The target is a WYL domain-containing protein from Bacillaceae, possibly a single domain of it: MEGVLERGLSNKQKVEIVYIDSEGRITQRFVRITVIREDTIFAYCYWRKQVRSFKRKNILSAYPVQARYASLT

The starting binder is a 117-residue nanobody (VHH): EVQLVESGGGLVQPGRSLTLSCAASGSISDYYVMGWYRQAPGKQRELVAAIHRNGTFLADSVKGRFTISRDNAKNSIYLQMNSLRPEDTALYYCARLDFEYGGYDYWGQGTQVTVSS

Backbone model:
């Protein structure tokens, strides 16, 4: 999923991630990535309405949101 | 409805390997998140590994020792368990997880893995 994360950062594009939280639960998150680091990404989480850190190893999958949805910002 | 059947459990010595299999009666296409969970006596069930499309997750306690894979043609997922330890002793469950609105999760009955000298 590195290409999706990198393109999401550079294109300022909304990304859907399937993420494993600190309690081991599988969750769906919609984010706008702000920083990509070696072990962590920082992204604005639309549900939480704030920037959150996400461990890269806990990202199970990532999908770009279609362009028509991204234009609603 | 989906039925999940785990197999490959057993009693093994520490340091040995086992391969768990989970065969499904319904689709486990790359659309669904498939997972392996385990529960030891007196403990809560914990996520061991998950797979969704080409993405995989392994719990820190098993990283480097376990691998998850999926064979869509055989409608099955696998858990390769290497360098087994006594703390890996548990009942291992296969799950098909649906994170969409209104989705259902399906669970197998489990297969016992016992690691003892």
């Amino acid at each position: 999923m590195e290409g999706v994360l990198e393109r999401g950062l550079s294109n300022k594009q909304k990304v859907e991630i399937v993420y494993i939280d600190s309690e081991g639960r599988i969750t769906q998150r919609f984010v706008r990535i702000t920083v990509i680091r070696e072990d962590t990404i920082f992204a604005y989480c639309y549900w939480r309405k704030q920037v959150r850190s996400f461990k890269r190893k806990n990202i199970l999958s990532a999908y770009p949101v279609q362009a028509r949805y991204a234009s609603l910002t | 409805e989906v039925q999940l059947v785990e197999s490959g459990g057993g009693l093994v010595q520490p340091g040995r390997s086992l391969t768990l299999s989970c065969a499904a009666s319904g689709s486990i296409s790359d659309y669904y998140v498939m997972g392996w969970y385990r529960q030891a006596p007196g403990k809560q069930r914990e996520l061991v590994a998950a797979i969704h499309r080409n993405g995989t997750f392994l719990a820190d306690s098993v990283k480097g020792r376990f691998t998850i894979s999926r064979d869509n043609a055989k409608n099955s997922i696998y858990l390769q368990m290497n360098s087994l330890r006594p703390e890996d002793t548990a009942l291992y469950y296969c799950a098909r997880l649906d994170f969409e609105y209104g989705g259902y999760d399906y669970w197998g009955q489990g297969t016992q893995v016992t690691v003892s000298s």

The site lies mostly on the target's strands, which contribute Val18, Ile20, Gly24 through Gln28, Leu60, Ser61 and Tyr63, with Lys57 and Asn58 in a helical segment. Numbering runs sequentially along each chain and follows no antibody scheme. All structures are computed, and each change in binding is a prediction model's assessment of the interface, with nothing measured. Each step mutates the baseline, the best design so far.

## Step 1: Phe57Asn + Leu97Ile

The binder's Phe57, in CDR2, becomes a small amide, and Leu97, in CDR3, becomes its beta-branched isomer. The starting design has no reliable placement on the target, so neither old residue has assignable contacts. The pair comes out behind in the prediction. Placement stays uncertain, and the two effects cannot be separated.

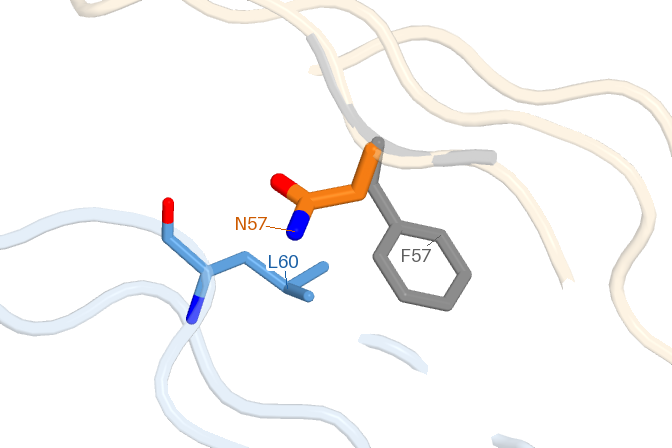
Phe57Asn near target Leu60, with the old binder laid onto the new pose; the old side chain is gray, the new one orange and target residues blue. Each close-up shows one of several predicted models, with close polar atoms joined by dashes; only those that persist from model to model count as bonds in the text.

## Step 2: His52Trp + Gly55Tyr

Two CDR2 residues with no established partners become large aromatics. This variant is expected to be a weaker binder than the baseline. It has no dependable pose either, so crowding from the added bulk is only a guess.

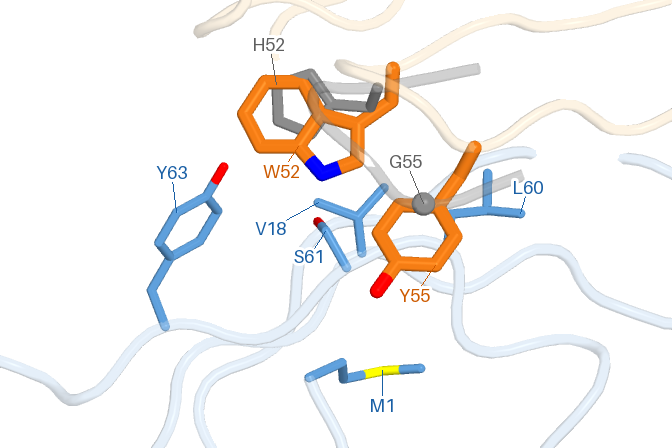
His52Trp + Gly55Tyr with target Met1, Val18, Leu60, Ser61 and Tyr63.

## Step 3: Phe57Gln

Phe57 changes alone, trading its ring for a flexible polar amide. The prediction puts the variant behind. No contacts can be trusted, but the result suggests that the ring offers something glutamine lacks.

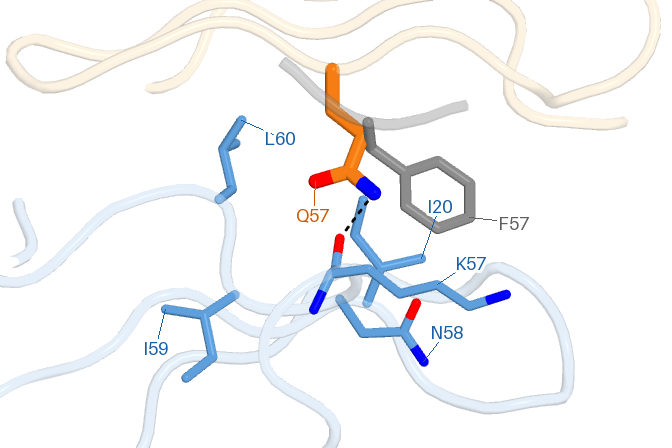
Phe57Gln with target Ile20 and Lys57 through Leu60.

## Step 4: Gly55Tyr

The CDR2 tyrosine from step 2 returns without its partner mutation. It comes out about level in the prediction, and the baseline stays. The pose remains unsettled, though the comparison points to Trp52, alone or in combination, as the likelier problem in step 2.

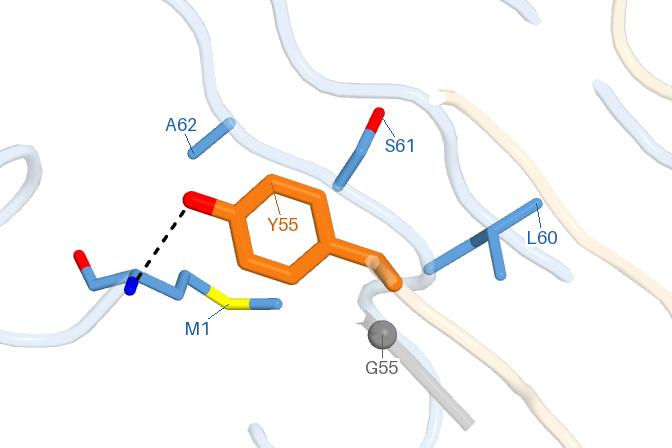
Gly55Tyr with target Met1, Leu60, Ser61 and Ala62.

## Step 5: Val33Leu

Val33, in CDR1 and with no known contacts, grows by one carbon while staying hydrophobic. A weaker binder is expected. The position may prefer a compact side chain, but there is no reliable structure to confirm it.

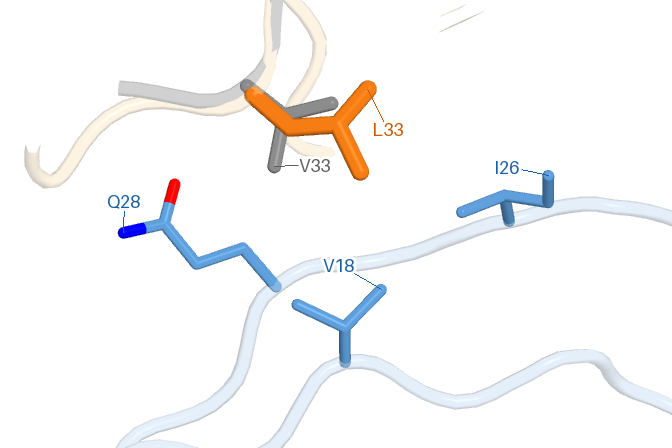
Val33Leu with target Val18, Ile26 and Gln28, the old binder overlaid on the new pose.

## Step 6: Phe57Gly

Glycine removes the side chain of binder residue 57 and loosens the backbone. The design falls behind in the prediction. With docking still uncertain, either lost hydrophobic surface or added flexibility could be responsible.

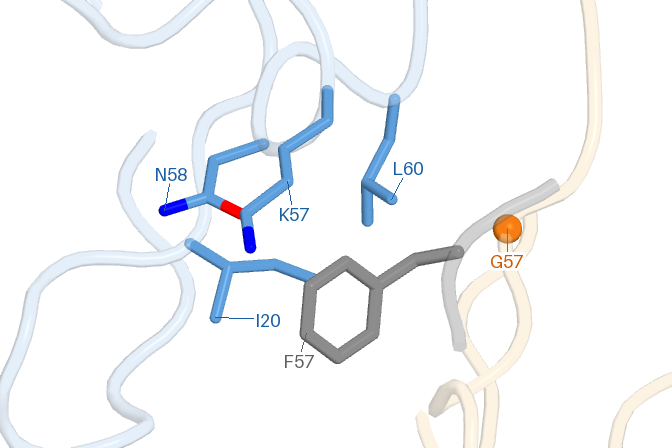
Phe57Gly with target Ile20, Lys57, Asn58 and Leu60.

## Step 7: Phe57Thr

The same ring gives way to a short, branched side chain bearing a hydroxyl. The threonine variant is expected to be a weaker binder. Its contacts are unresolved; plausibly a methyl group is too little to stand in for a phenyl ring.

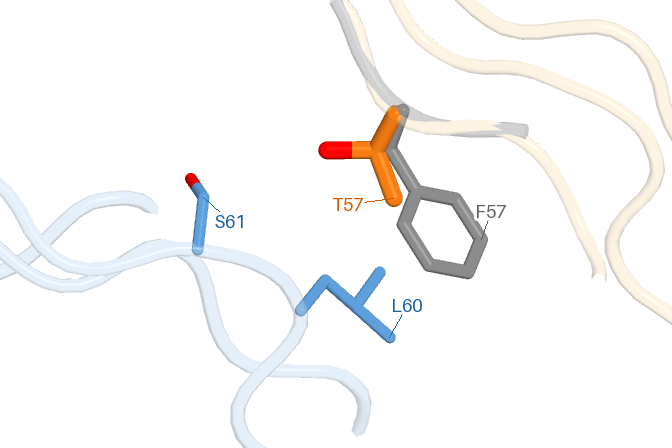
Phe57Thr with target Leu60 and Ser61, the old binder overlaid on the new pose.

## Step 8: Phe57Arg

Arginine keeps a large side chain at binder position 57 but makes it flexible and positively charged. It comes out behind in the prediction, again without a clear pose. Size alone seems not to replace phenylalanine.

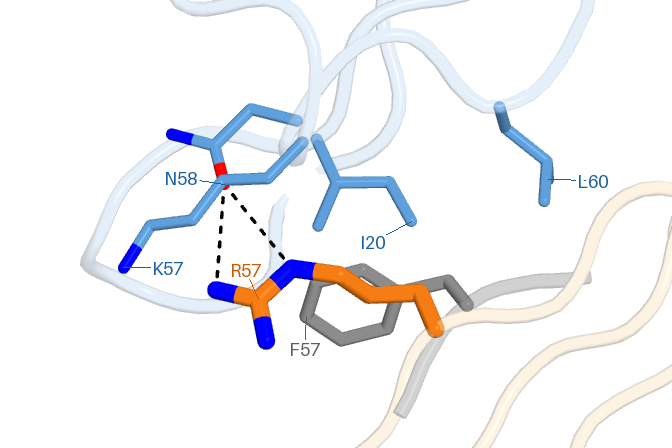
Phe57Arg with target Ile20, Lys57, Asn58 and Leu60.

## Step 9: Ala50Ile

Ala50, a CDR2 residue with no assigned partner, gains branched hydrophobic bulk. The expectation is a weaker binder, so the starting design remains the baseline. Space may be tight here, although no trustworthy contacts explain the loss.

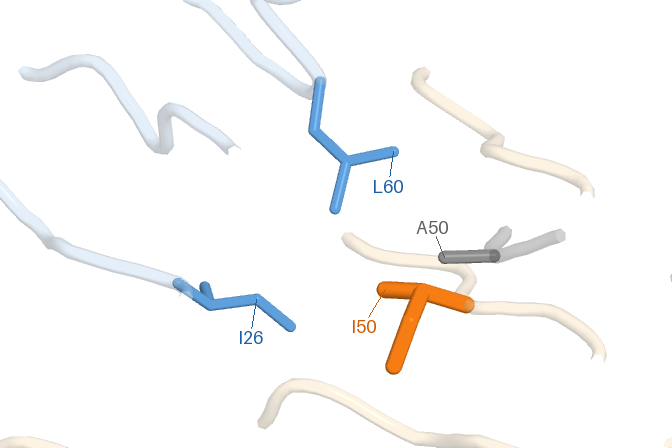
Ala50Ile with target Ile26 and Leu60.

## Step 10: Asp105Tyr

In CDR3, the negatively charged Asp105, whose contacts are unknown, becomes a neutral aromatic. The variant comes out ahead in the prediction and becomes the baseline.

The binder now has a pose clear enough to read, in which Tyr105 only grazes target Ile26. So light a contact hardly explains the gain. Removing a charge near a hydrophobic residue may help, or tyrosine may shape CDR3 more suitably.

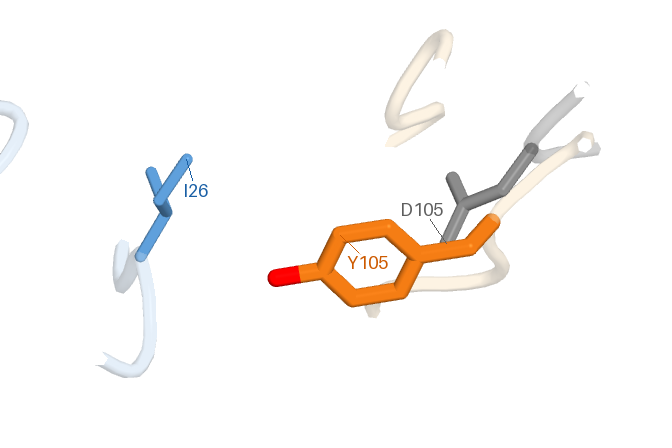
Asp105Tyr with target Ile26.

## Step 11: Val33Trp + Phe57Tyr

In the new baseline, binder Val33 rests against target Ile26, and binder Phe57 against target Ile20. The first becomes a large indole and the second gains a hydroxyl. This variant is expected to be a much weaker binder.

It can no longer be placed reliably. Overfilling position 33 would agree with the leucine result in step 5, but the tyrosine is not tested alone and may share the blame.

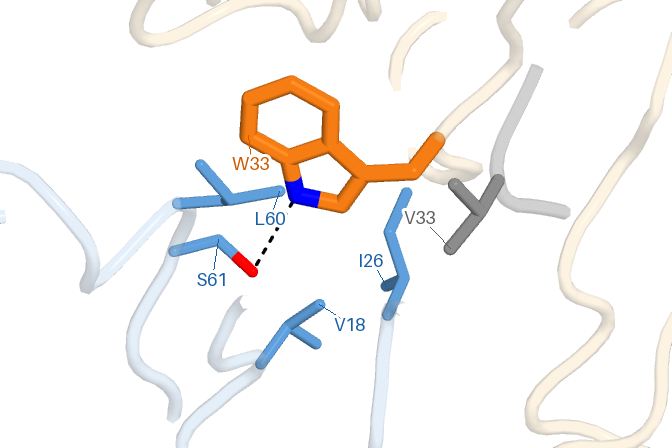
Val33Trp with target Val18, Ile26, Leu60 and Ser61.

## Step 12: His52Thr

Binder His52 lies against target Leu60 and Ser61 and hydrogen-bonds to that serine. Threonine keeps a polar group on a shorter side chain. The prediction places it far behind, and the defined pose is lost. Histidine probably supplies a combination of reach, flat shape and hydrogen bonding that threonine cannot match, and that the bulkier tryptophan of step 2 may also miss.

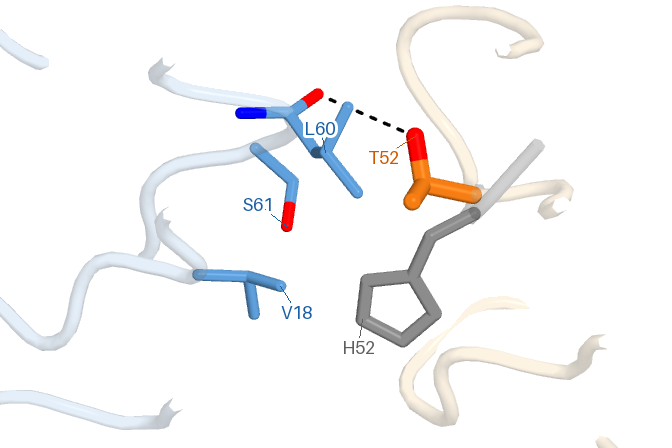
His52Thr with target Val18, Leu60 and Ser61.

## Step 13: Leu97Val + Phe99Leu

Two hydrophobic CDR3 residues shrink. Beforehand, Leu97 contacts target Ile26, while Phe99 covers target Val18, Thr27 and Gln28. The result is expected to be a stronger binder, and both mutations carry forward.

Val97 now only brushes Ile26, and Leu99 keeps just Val18. Elsewhere, the binder's framework Tyr37 gains a hydrogen bond to the backbone of target Gly24 and its His52 reaches target Tyr63, while its Leu47 leaves target Ile26. Smaller side chains may let the whole nanobody settle differently, though neither mutation can be credited alone.

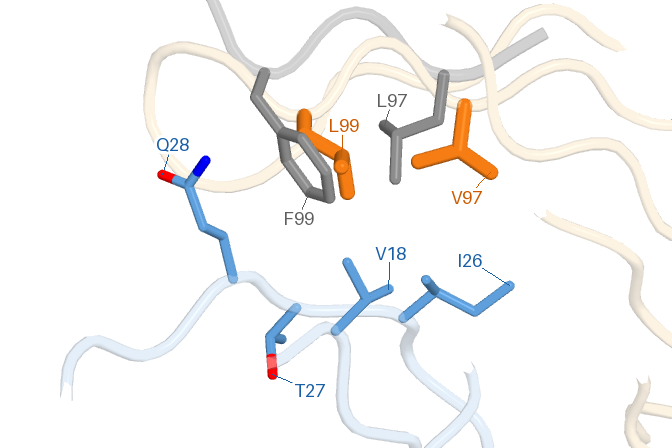
Leu97Val + Phe99Leu with target Val18, Ile26, Thr27 and Gln28.

## Step 14: Arg53Ala + Phe57Thr

Both mutations shorten CDR2 side chains. Arg53 lies against target Tyr63 and hydrogen-bonds to it, and Phe57 touches target Ile20 and Asn58. The pair comes out far behind in the prediction.

Ala53 scarcely reaches Tyr63, and Thr57 contacts target Leu60 in place of the ring's partners. Binder Asn54 picks up target Ser61, but binder Ala50 and His52 lose their packing against Leu60 and Ser61, respectively. CDR2 appears to lose two supports at once. Threonine is already unfavorable in step 7, so the cost of removing Arg53 is not isolated.

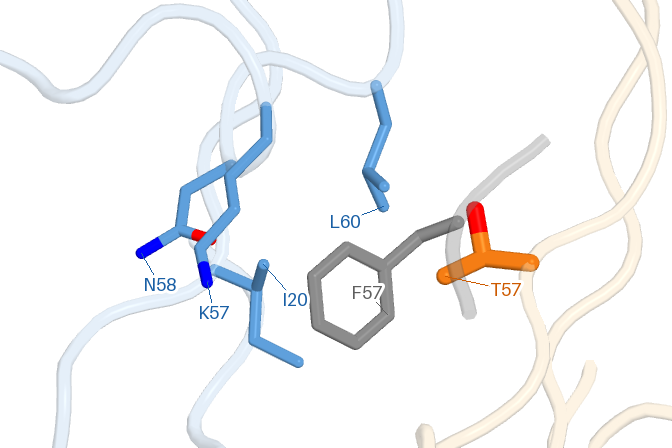
Phe57Thr with target Ile20, Lys57, Asn58 and Leu60.

## Step 15: Gly103Ser

Gly103, in CDR3, makes only glancing contact with target Arg25. Serine adds a small polar side chain and restricts the backbone. This design moves ahead in the prediction and is the new baseline.

Ser103 hydrogen-bonds through its own backbone to target Arg25, and also bonds to the backbone of target Ile26. The backbone of binder Gly102 gains a bond to Arg25 too, and binder Leu47 returns to Ile26. Serine likely holds the loop in a shape that suits this strand's polar groups.

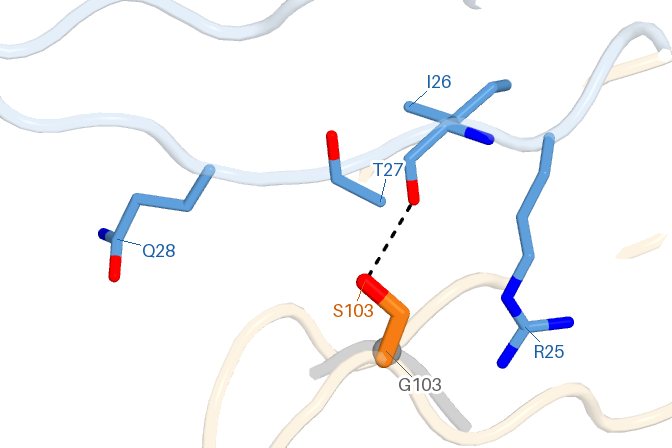
Gly103Ser with target Arg25, Ile26, Thr27 and Gln28.

## Step 16: Phe57Trp

Binder Phe57, which in this baseline sits against target Ile20, becomes a larger aromatic with a ring NH. A stronger binder is expected, and the mutation joins the baseline.

Trp57 keeps the Ile20 contact and adds hydrogen bonds to target Asn58 and the backbone of target Lys57. It probably suits this spot by covering a hydrophobic side chain while reaching the polar groups beside it. The earlier single replacements at this position all give up the aromatic surface.

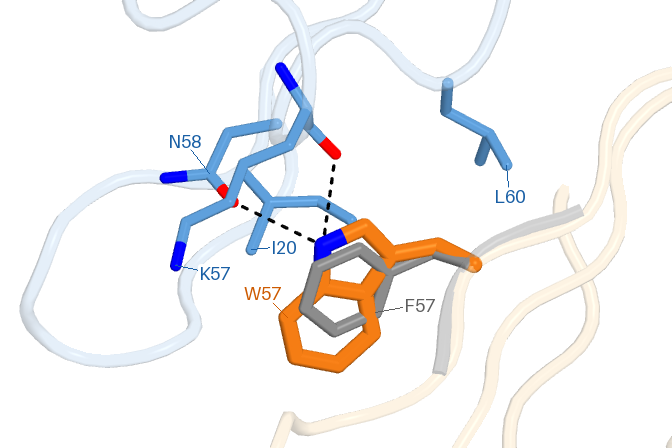
Phe57Trp with target Ile20, Lys57, Asn58 and Leu60.

## Step 17: Trp57His

Histidine puts a smaller, more polar ring where binder Trp57 engages target Ile20, Lys57 and Asn58. The variant comes out behind in the prediction, so tryptophan stays. His57 still touches Ile20, but the hydrogen bonds disappear. A ring nitrogen apparently is not enough without the indole's size and geometry.

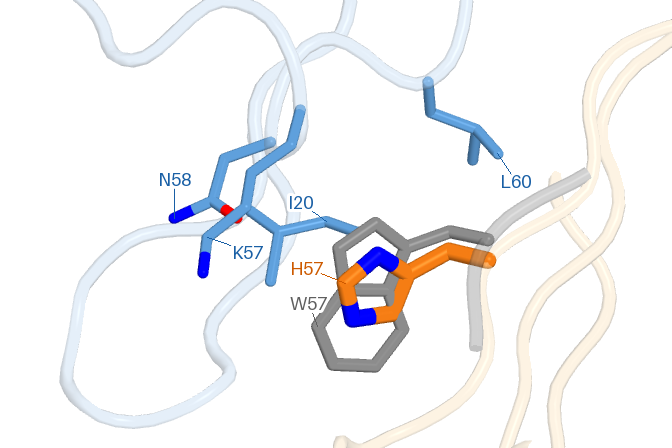
Trp57His with target Ile20, Lys57, Asn58 and Leu60.

## The resulting design

The best design overall is the baseline from step 16: EVQLVESGGGLVQPGRSLTLSCAASGSISDYYVMGWYRQAPGKQRELVAAIHRNGTWLADSVKGRFTISRDNAKNSIYLQMNSLRPEDTALYYCARVDLEYGSYYYWGQGTQVTVSS

It carries Phe57Trp + Leu97Val + Phe99Leu + Gly103Ser + Asp105Tyr and is expected to be a much stronger binder than the start, with moderate confidence in the modelled interface. Some contacts differ from those seen when the mutations enter. Leu99 now reaches target Thr27 and Gln28 as well as Val18, Tyr105 hydrogen-bonds to the backbone of target Ile26, and the bonds to target Arg25 no longer appear.

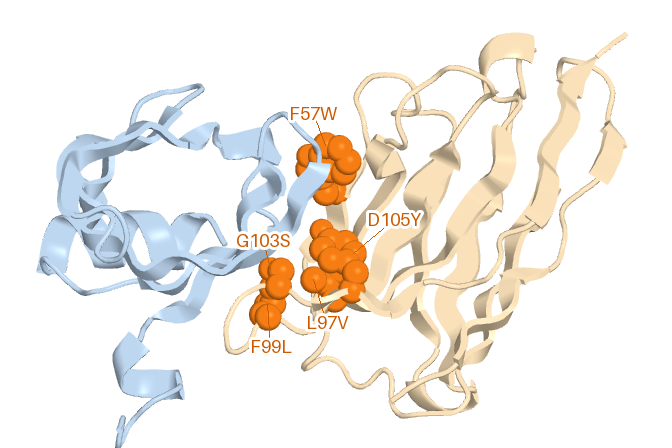
The whole final complex, with the target pale blue, the binder pale orange and side chains that differ from the start as orange spheres.

## What this target wants

The predictions favor modestly sized hydrophobic side chains over the target's Val18, Ile26 and Leu60. Binder Val33 touches Ile26 and Leu60, Ala50 meets Leu60, Leu47 spans Ile20 and Ile26, and Leu99 covers Val18. In CDR3, Val97 and Leu99 are preferred as a pair over their larger predecessors.

In CDR2 they favor side chains that both pack and hydrogen-bond: His52 at target Leu60 and Ser61, Arg53 at target Tyr63, and Trp57 at target Ile20, Lys57 and Asn58. Single mutations support the choices at 52 and 57, while the case for Arg53 is less direct.

Along the target's backbone, neutral polar residues are favored, with binder Ser103 and Tyr105 bonding to Ile26 and Tyr37 to Gly24. The binder's framework Asp60 adds a modelled salt bridge to target Lys57, untested by mutation.

The predictions argue against extra bulk at binder positions 33 and 50, against shortening His52, and against small or non-aromatic residues at 57. Tyrosine at 55 brings no evident gain. The evidence at 50 and 55 is the most tentative, because it comes entirely from designs without a reliable pose.